# Binder edits against a Pararhodobacter DUF1937 protein

Target, a DUF1937 domain-containing protein from Pararhodobacter: MTIQPTIPDQRPRLPDQKRIDWAPVLNPRGPWSALVVAGSSPARVSRNCAGIVYISAPYHAEAQIRGAWRVERSVLMSIRAANEVGRLAACGCTALAPTVQIAEAAHAKVLNDDTPDPLDRVFWDAWSQPILNVAALIAIPDIPGWDRCPMVWRDLRFALAHNLPVHIYGGLQP

Starting minibinder, 77 residues: KKKTKEEKDDEAADAEEAVQEALDEFKASGPEDKLYNLGVALRLLKKIIGFGYVSKTILEQLPIIEEKLKELKKEKQ

The predicted pose of the binder on its target:
């Protein structure tokens, strides 16, 4: 028996970033199991994407210490996201990671004081939306902080609401 | 705009923690990821030094990490 896609979406609404909860998303028997590939990898992403891969990587919560932006945290987040761009490129995938561009804009701020605050998540969420709009697949690499980052959660919610595949490399550990 | 000695010491400690996090990820990674994760630590150190964080600890770590990276590259050849 085939389930017809014309049935109204009966999946529960995911909570906002104040109540991030990955367990229902990663549940293989849950309502998003058709879209979410847990335990994924660059090779698995490349076999399943015919378009641009959006790399959803942590930044805003991880680029600060005690509420202040720190360049060393920002550099680390940029390098980790850029490594994933490179891994996907080696597999033949075109991938974009807004984290890299947000971080590098912040690193260049000494030359352009008009660059928005790198911790302004509202601005950077809106700024990255056009990239998210053209994504064929969302990849969430196993970069520390991925599961507690509000921007990663926003990207997940967008993807699931628009029936985009989501590949999550990491899992929840006890 | 002038920072106190205490503020500079705190920032150096924070930078050292970021390097240690990258090294911990290297130590925890499987064989297929070791070269990549050590490379993260090396690139982070070089960028931190370029931004002016040149504590004794940070400067001592650079040659150690460079030598370890050379060793891992030999093992993969």
């Amino acid at each position: 028996m085939t389930i017809q896609p014309t049935i109204p979406d009966q999946r529960p609404r995911l909570p906002d970033q104040k109540r991030i909860d990955w367990a229902p998303v990663l549940n293989p028997r849950g309502p998003w199991s058709a879209l979410v590939v847990a335990g994924s990898s660059p090779a698995r992403v490349s076999r399943n994407c015919a378009g641009i891969v959006y790399i959803s990587a942590p930044y805003h919560a991880e680029a600060q210490i005690r509420g202040a932006w720190r360049v060393e945290r920002s550099v680390l987040m940029s390098i980790r996201a850029a490594n994933e761009v490179g891994r996907l490129a080696a597999c033949g995938c075109t991938a974009l990671a807004p984290t890299v561009q947000i971080a590098e804009a912040a690193h260049a701020k000494v030359l352009n004081d008009d660059t928005p605050d790198p911790l302004d998540r509202v601005f950077w969420d809106a700024w990255s939306q056009p990239i998210l709009n053209v994504a064929a697949l969302i990849a969430i690499p196993d970069i520390p902080g991925w599961d507690r980052c509000p921007m990663v959660w926003r990207d997940l919610r967008f993807a699931l609401a628009h029936n985009l595949p989501v590949h999550i490399y990491g899992g929840l550990q006890p | 705009k002038k920072k106190t000695k205490e503020e500079k010491d705190d920032e150096a400690a924070d930078a050292e923690e970021a390097v240690q996090e990258a090294l911990d990820e290297f130590k925890a990674s499987g064989p297929e990821d070791k070269l990549y994760n050590l490379g993260v630590a090396l690139r982070l150190l070089k960028k931190i030094i370029g931004f002016g964080y040149v504590s004794k600890t940070i400067l001592e770590q650079l040659p150690i990490i460079e030598e370890k990276l050379k060793e891992l590259k030999k093992e993969k050849q």

The target site is mostly helical. Its hydrophobic residues, Val71, Val75, Leu76 and Ile79, lie among polar and charged ones, including Arg66, Arg70, Glu72, Arg73, Arg80, Asn83 and His107. The binder faces it with helices 1 and 2.

All structures and binding outcomes here are computed predictions, not experimental measurements. Each design is compared with the baseline, the best binder so far, which at first is the starting sequence.

## 1. E21L

Q: What happens when leucine replaces Glu21 in binder helix 1?

A: E21L is expected to reduce affinity and is dropped. Glu21 forms salt bridges with target Arg73 and Arg80, which leucine cannot do. The design has no reliable modelled pose, so lost charge pairing is only a likely cause.

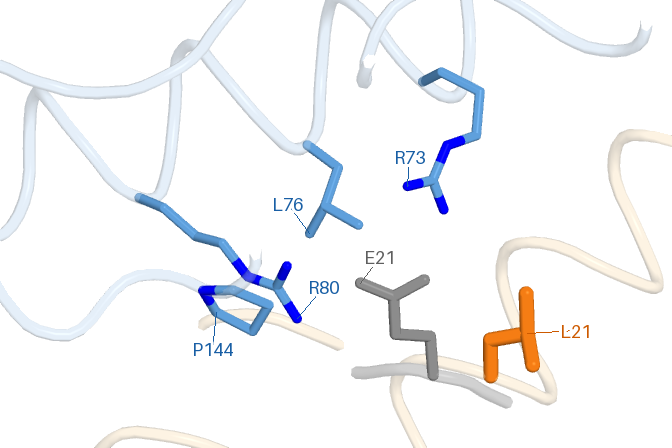
E21L, with the old side chain gray, the new one orange, and target Arg73, Leu76, Arg80 and Pro144 blue. The close-ups each come from a single predicted structure, whose polar contacts are dashed; the text follows the consensus of the predictions, so the two can differ.

## 2. I48W

Q: How does tryptophan compare with Ile48 in binder helix 2?

A: I48W is predicted to reduce affinity, so isoleucine stays. Ile48 rests against target Glu72. The larger ring may not fit there, though the design's placement is too uncertain to tell.

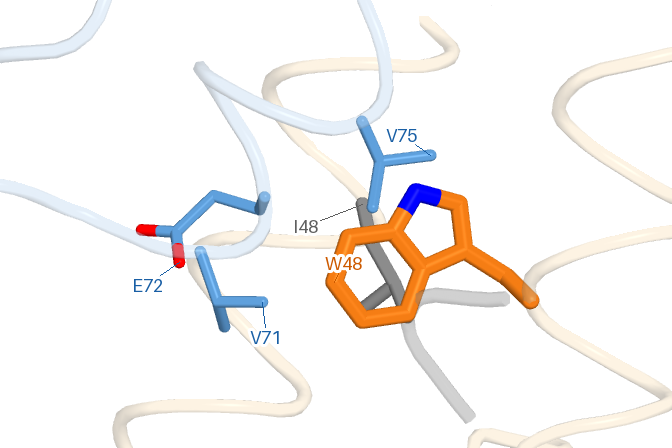
I48W beside target Val71, Glu72 and Val75.

## 3. F51N

Q: What does asparagine do in place of Phe51 in binder helix 2?

A: Reduced affinity is expected, and F51N is discarded. Phe51 lies against target Val71, Val75 and His107. No dependable pose emerges with asparagine, whose small, polar side chain probably covers this largely hydrophobic patch poorly.

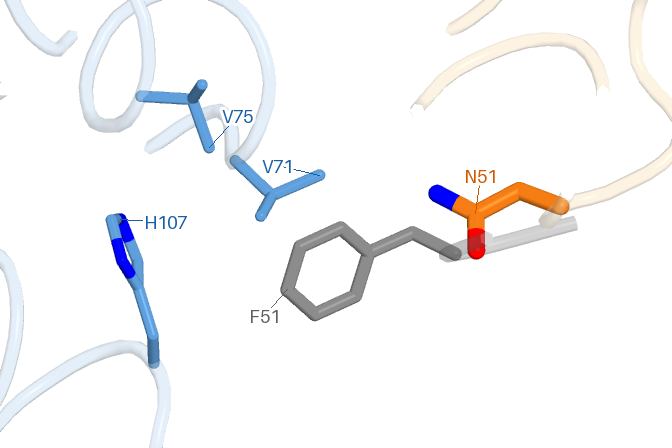
F51N, overlaid on the baseline's pose, with target Val71, Val75 and His107.

## 4. F51E

Q: How does glutamate fare at the same position?

A: F51E is also expected to reduce affinity and is not kept. The complex cannot be modelled with confidence, but burying a charge against target Val71 and Val75 would plausibly be costly.

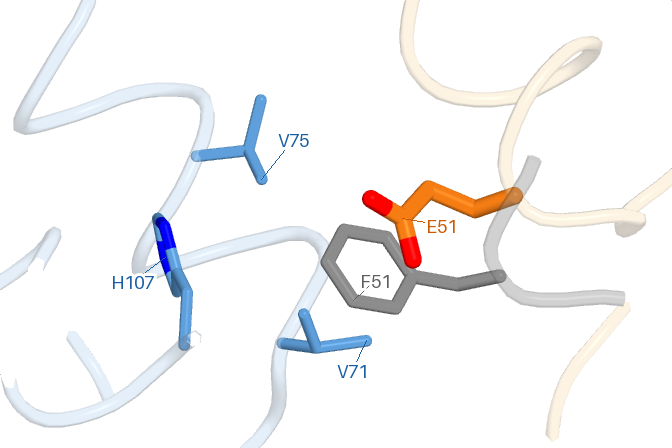
F51E near target Val71, Val75 and His107.

## 5. F51L

Q: What if binder Phe51 becomes leucine?

A: Predicted affinity falls with F51L, leaving the baseline unchanged. Again the binding geometry is uncertain. Since leucine is hydrophobic too, the result suggests that phenylalanine's size or flat ring matters.

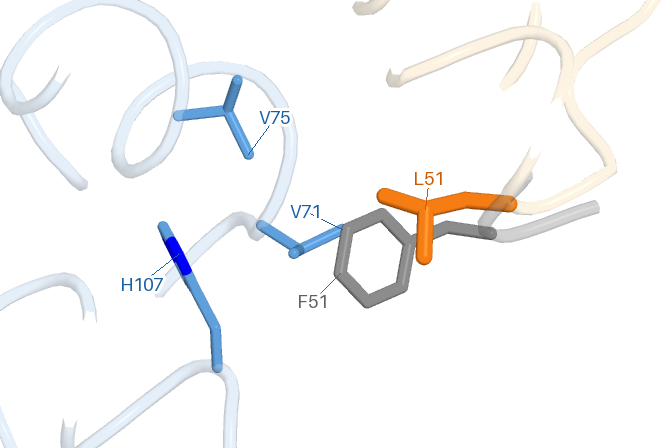
F51L with target Val71, Val75 and His107.

## 6. A18T

Q: What follows from replacing Ala18 in binder helix 1 with threonine?

A: A18T is expected to enhance affinity greatly, and this design becomes the baseline. Alanine touches only target Glu72. Threonine also reaches target Arg73 and Leu76, and hydrogen-bonds to Arg73. Meanwhile, binder Asp14 no longer sits close to the like-charged target Glu72. Fuller packing, the new bond and less repulsion may all contribute.

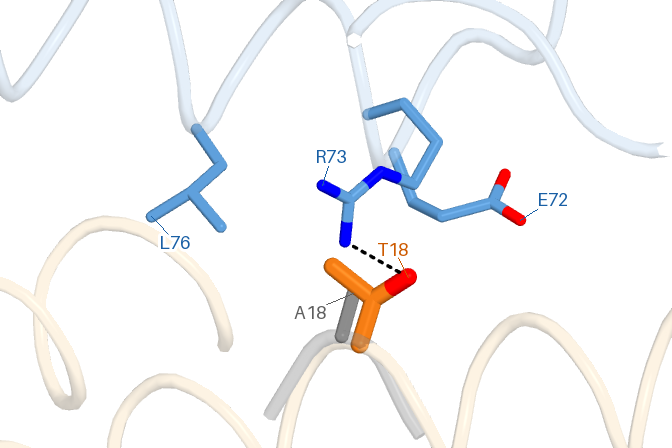
A18T among target Glu72, Arg73 and Leu76.

## 7. T18V

Q: How does valine compare with the binder's new Thr18?

A: T18V is expected to reduce affinity, so threonine remains. Valine has a similar shape and touches the same target residues, but lacks the hydrogen bond to Arg73. This points to a role for the hydroxyl, although contacts shift elsewhere too: binder Glu25 loses its packing against target Pro144, while binder Asp14 gains packing against target Arg70.

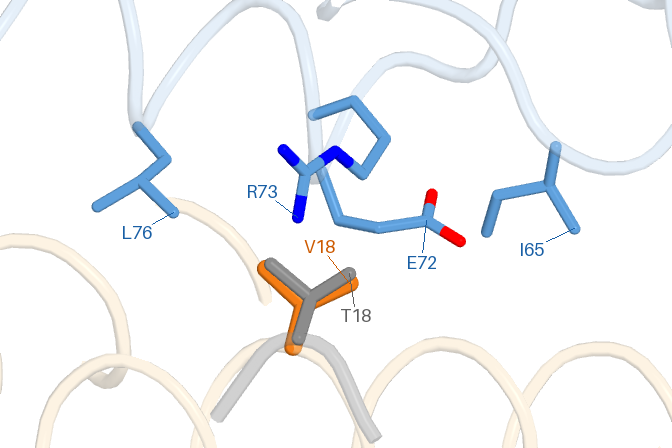
T18V with target Ile65, Glu72, Arg73 and Leu76.

## 8. E21D

Q: What is the effect of shortening binder Glu21 to aspartate?

A: E21D reduces predicted affinity and is set aside. Aspartate keeps the salt bridge to target Arg73 but loses the one to Arg80, and binder Thr18 loses its hydrogen bond. Reach appears to matter alongside charge.

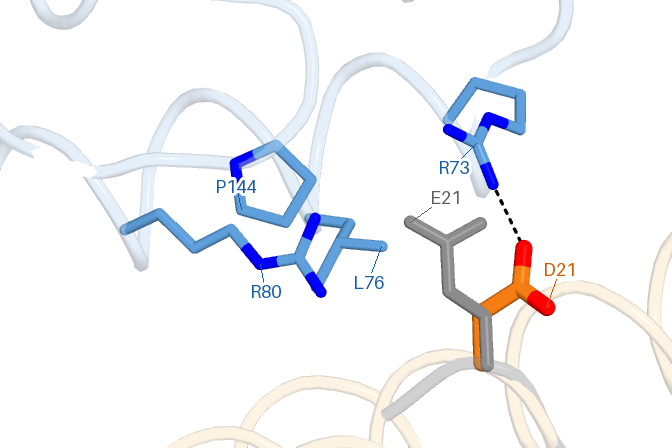
E21D beside target Arg73, Leu76, Arg80 and Pro144.

## 9. D33L

Q: What happens when Asp33 in binder helix 2 becomes leucine?

A: D33L is expected to reduce affinity, and the baseline stands. Asp33 forms a salt bridge with target Arg87, whereas leucine finds no consistent partner. Losing that attraction is the likely cost.

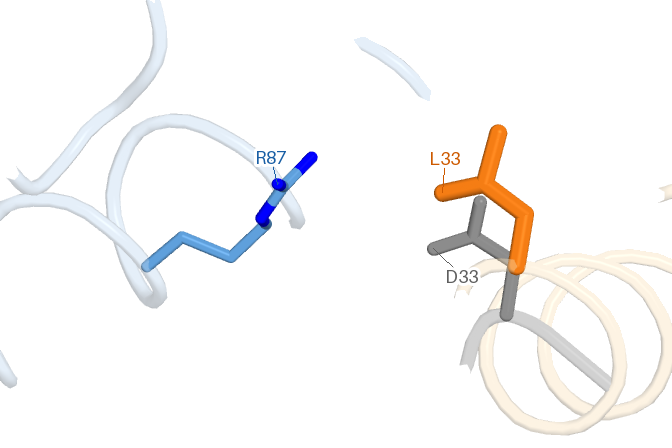
D33L and target Arg87.

## 10. E25W

Q: How does tryptophan fare in place of Glu25 in binder helix 1?

A: E25W leaves expected affinity about the same and is not adopted. The salt bridge to target Arg80 disappears, while contact with target Pro144 persists. Either that bridge contributes little or the ring's packing compensates.

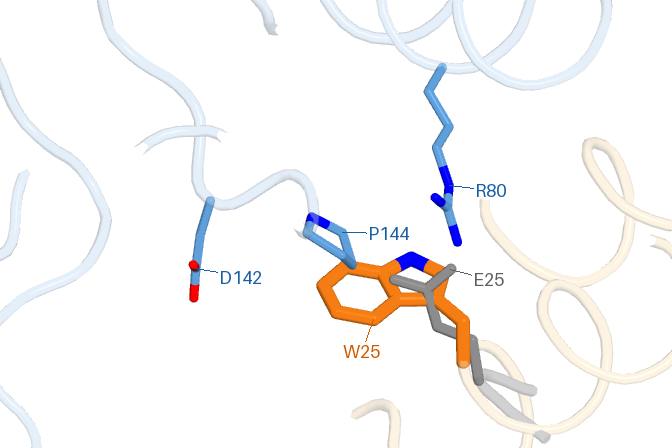
E25W near target Arg80, Asp142 and Pro144.

## 11. Y53I

Q: What does isoleucine do in place of Tyr53 in a binder loop?

A: Enhanced affinity is expected, and Y53I joins A18T in the baseline. Tyrosine leans on target Val71, while isoleucine only grazes target Arg70, Val71 and Glu72. These contacts do not explain the gain.

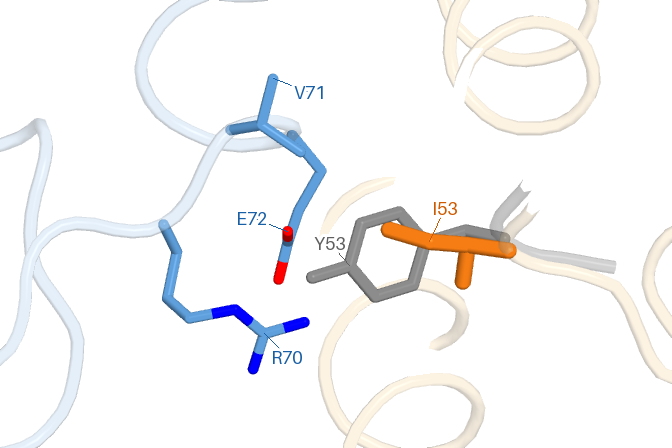
Y53I beside target Arg70, Val71 and Glu72.

## 12. F51M

Q: How does methionine compare with binder Phe51?

A: F51M is expected to reduce affinity sharply and is rejected. In this baseline, phenylalanine contacts target Val71 and His107; methionine contacts Val71 and Val75. Binder Glu11 also loses its backbone hydrogen bond to target Arg70, and binder Asp14 again approaches target Glu72. The ring may help position the whole binder.

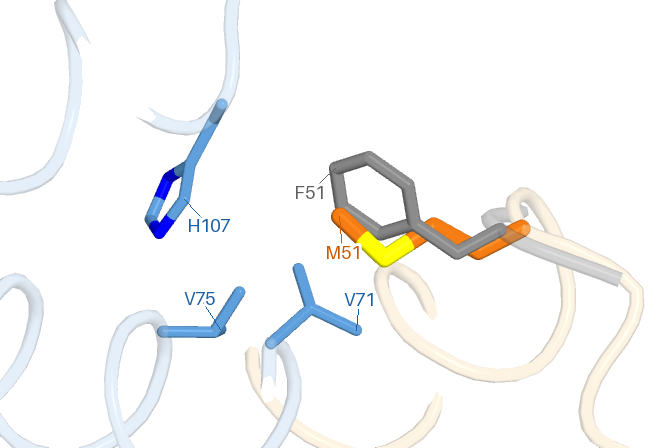
F51M among target Val71, Val75 and His107.

## 13. A15K

Q: What if Ala15 in binder helix 1 becomes lysine?

A: Little change in affinity is predicted for A15K, so alanine stays. Both residues touch target Glu72, and lysine forms no salt bridge despite its opposite charge. Binder Ile48 gains contact with target Val75, without evident benefit.

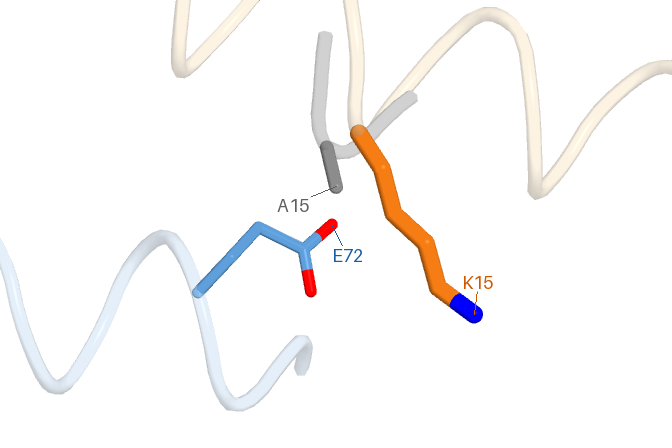
A15K and target Glu72.

## 14. A15W

Q: What does tryptophan do at that same position?

A: A large reduction in affinity is expected, and A15W is dropped. Tryptophan reaches target Val71 as well as Glu72. However, as with F51M, binder Glu11 loses its backbone bond and binder Asp14 nears target Glu72. The rigid ring may displace helix 1, whereas flexible lysine could bend away.

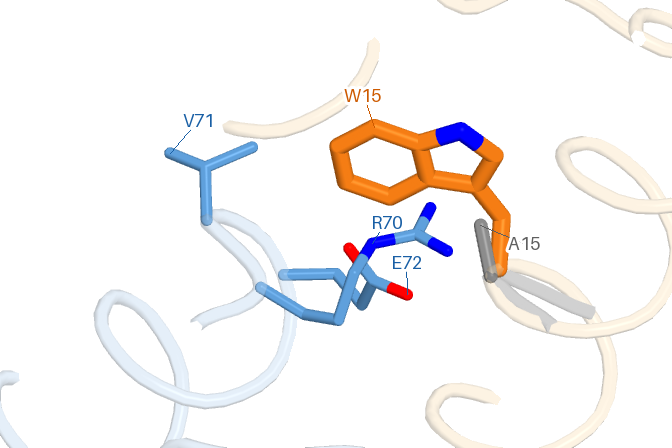
A15W near target Arg70, Val71 and Glu72.

## 15. V40T

Q: What follows from replacing Val40 in binder helix 2 with threonine?

A: V40T is expected to enhance affinity and is carried forward. Threonine preserves the contact with target Ile79 and adds a hydrogen bond to target Asn83. Its methyl and hydroxyl groups seem to suit this border between hydrophobic and polar surface.

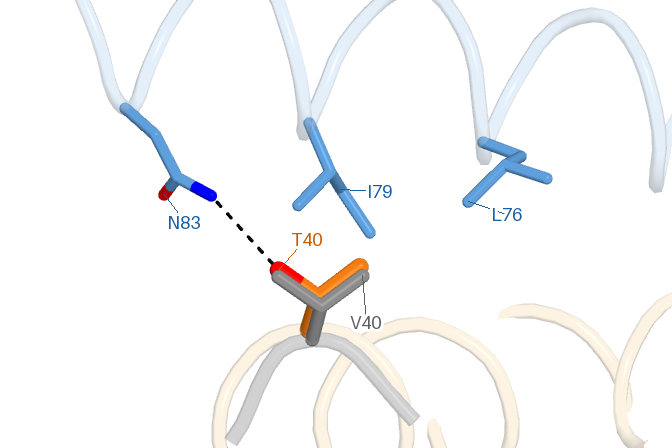
V40T with target Leu76, Ile79 and Asn83.

## What the predictions favor

The best design combines A18T, Y53I and V40T, with a confidently modelled interface and far higher expected affinity than the start.

Final sequence: KKKTKEEKDDEAADAEETVQEALDEFKASGPEDKLYNLGTALRLLKKIIGFGIVSKTILEQLPIIEEKLKELKKEKQ

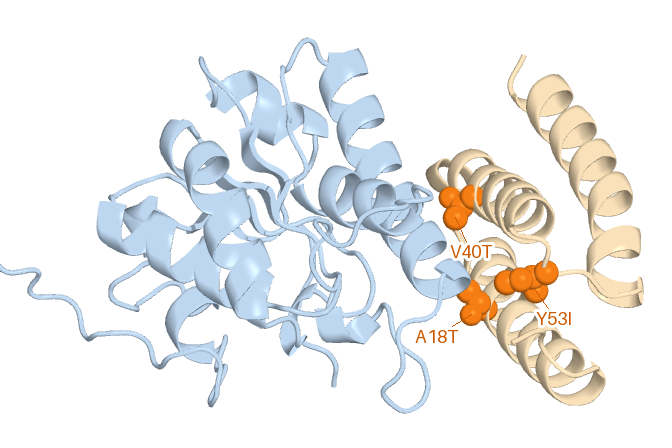
The final complex, with the target pale blue, the binder pale orange and side chains that differ from the start as orange spheres.

On binder helix 1, the predictions favor acidic residues facing the target's arginines: Asp14 for Arg66 and Arg70, and Glu21, long enough to bridge Arg73 and Arg80. Threonine is preferred to alanine or valine at 18, although its hydrogen bond is absent from the final model. Position 25 accepts glutamate or tryptophan.

On binder helix 2, they favor aromatic Phe51, acidic Asp33 and hydrogen-bonding Thr40, while Arg43, Leu44, Lys47 and Ile48 line the target helix. In the following loop, isoleucine is preferred to tyrosine at 53.

They disfavor tryptophan at binder positions 15 and 48, leucine in place of the acids at 21 and 33, a shorter acid at 21, and every tested replacement of the ring at 51.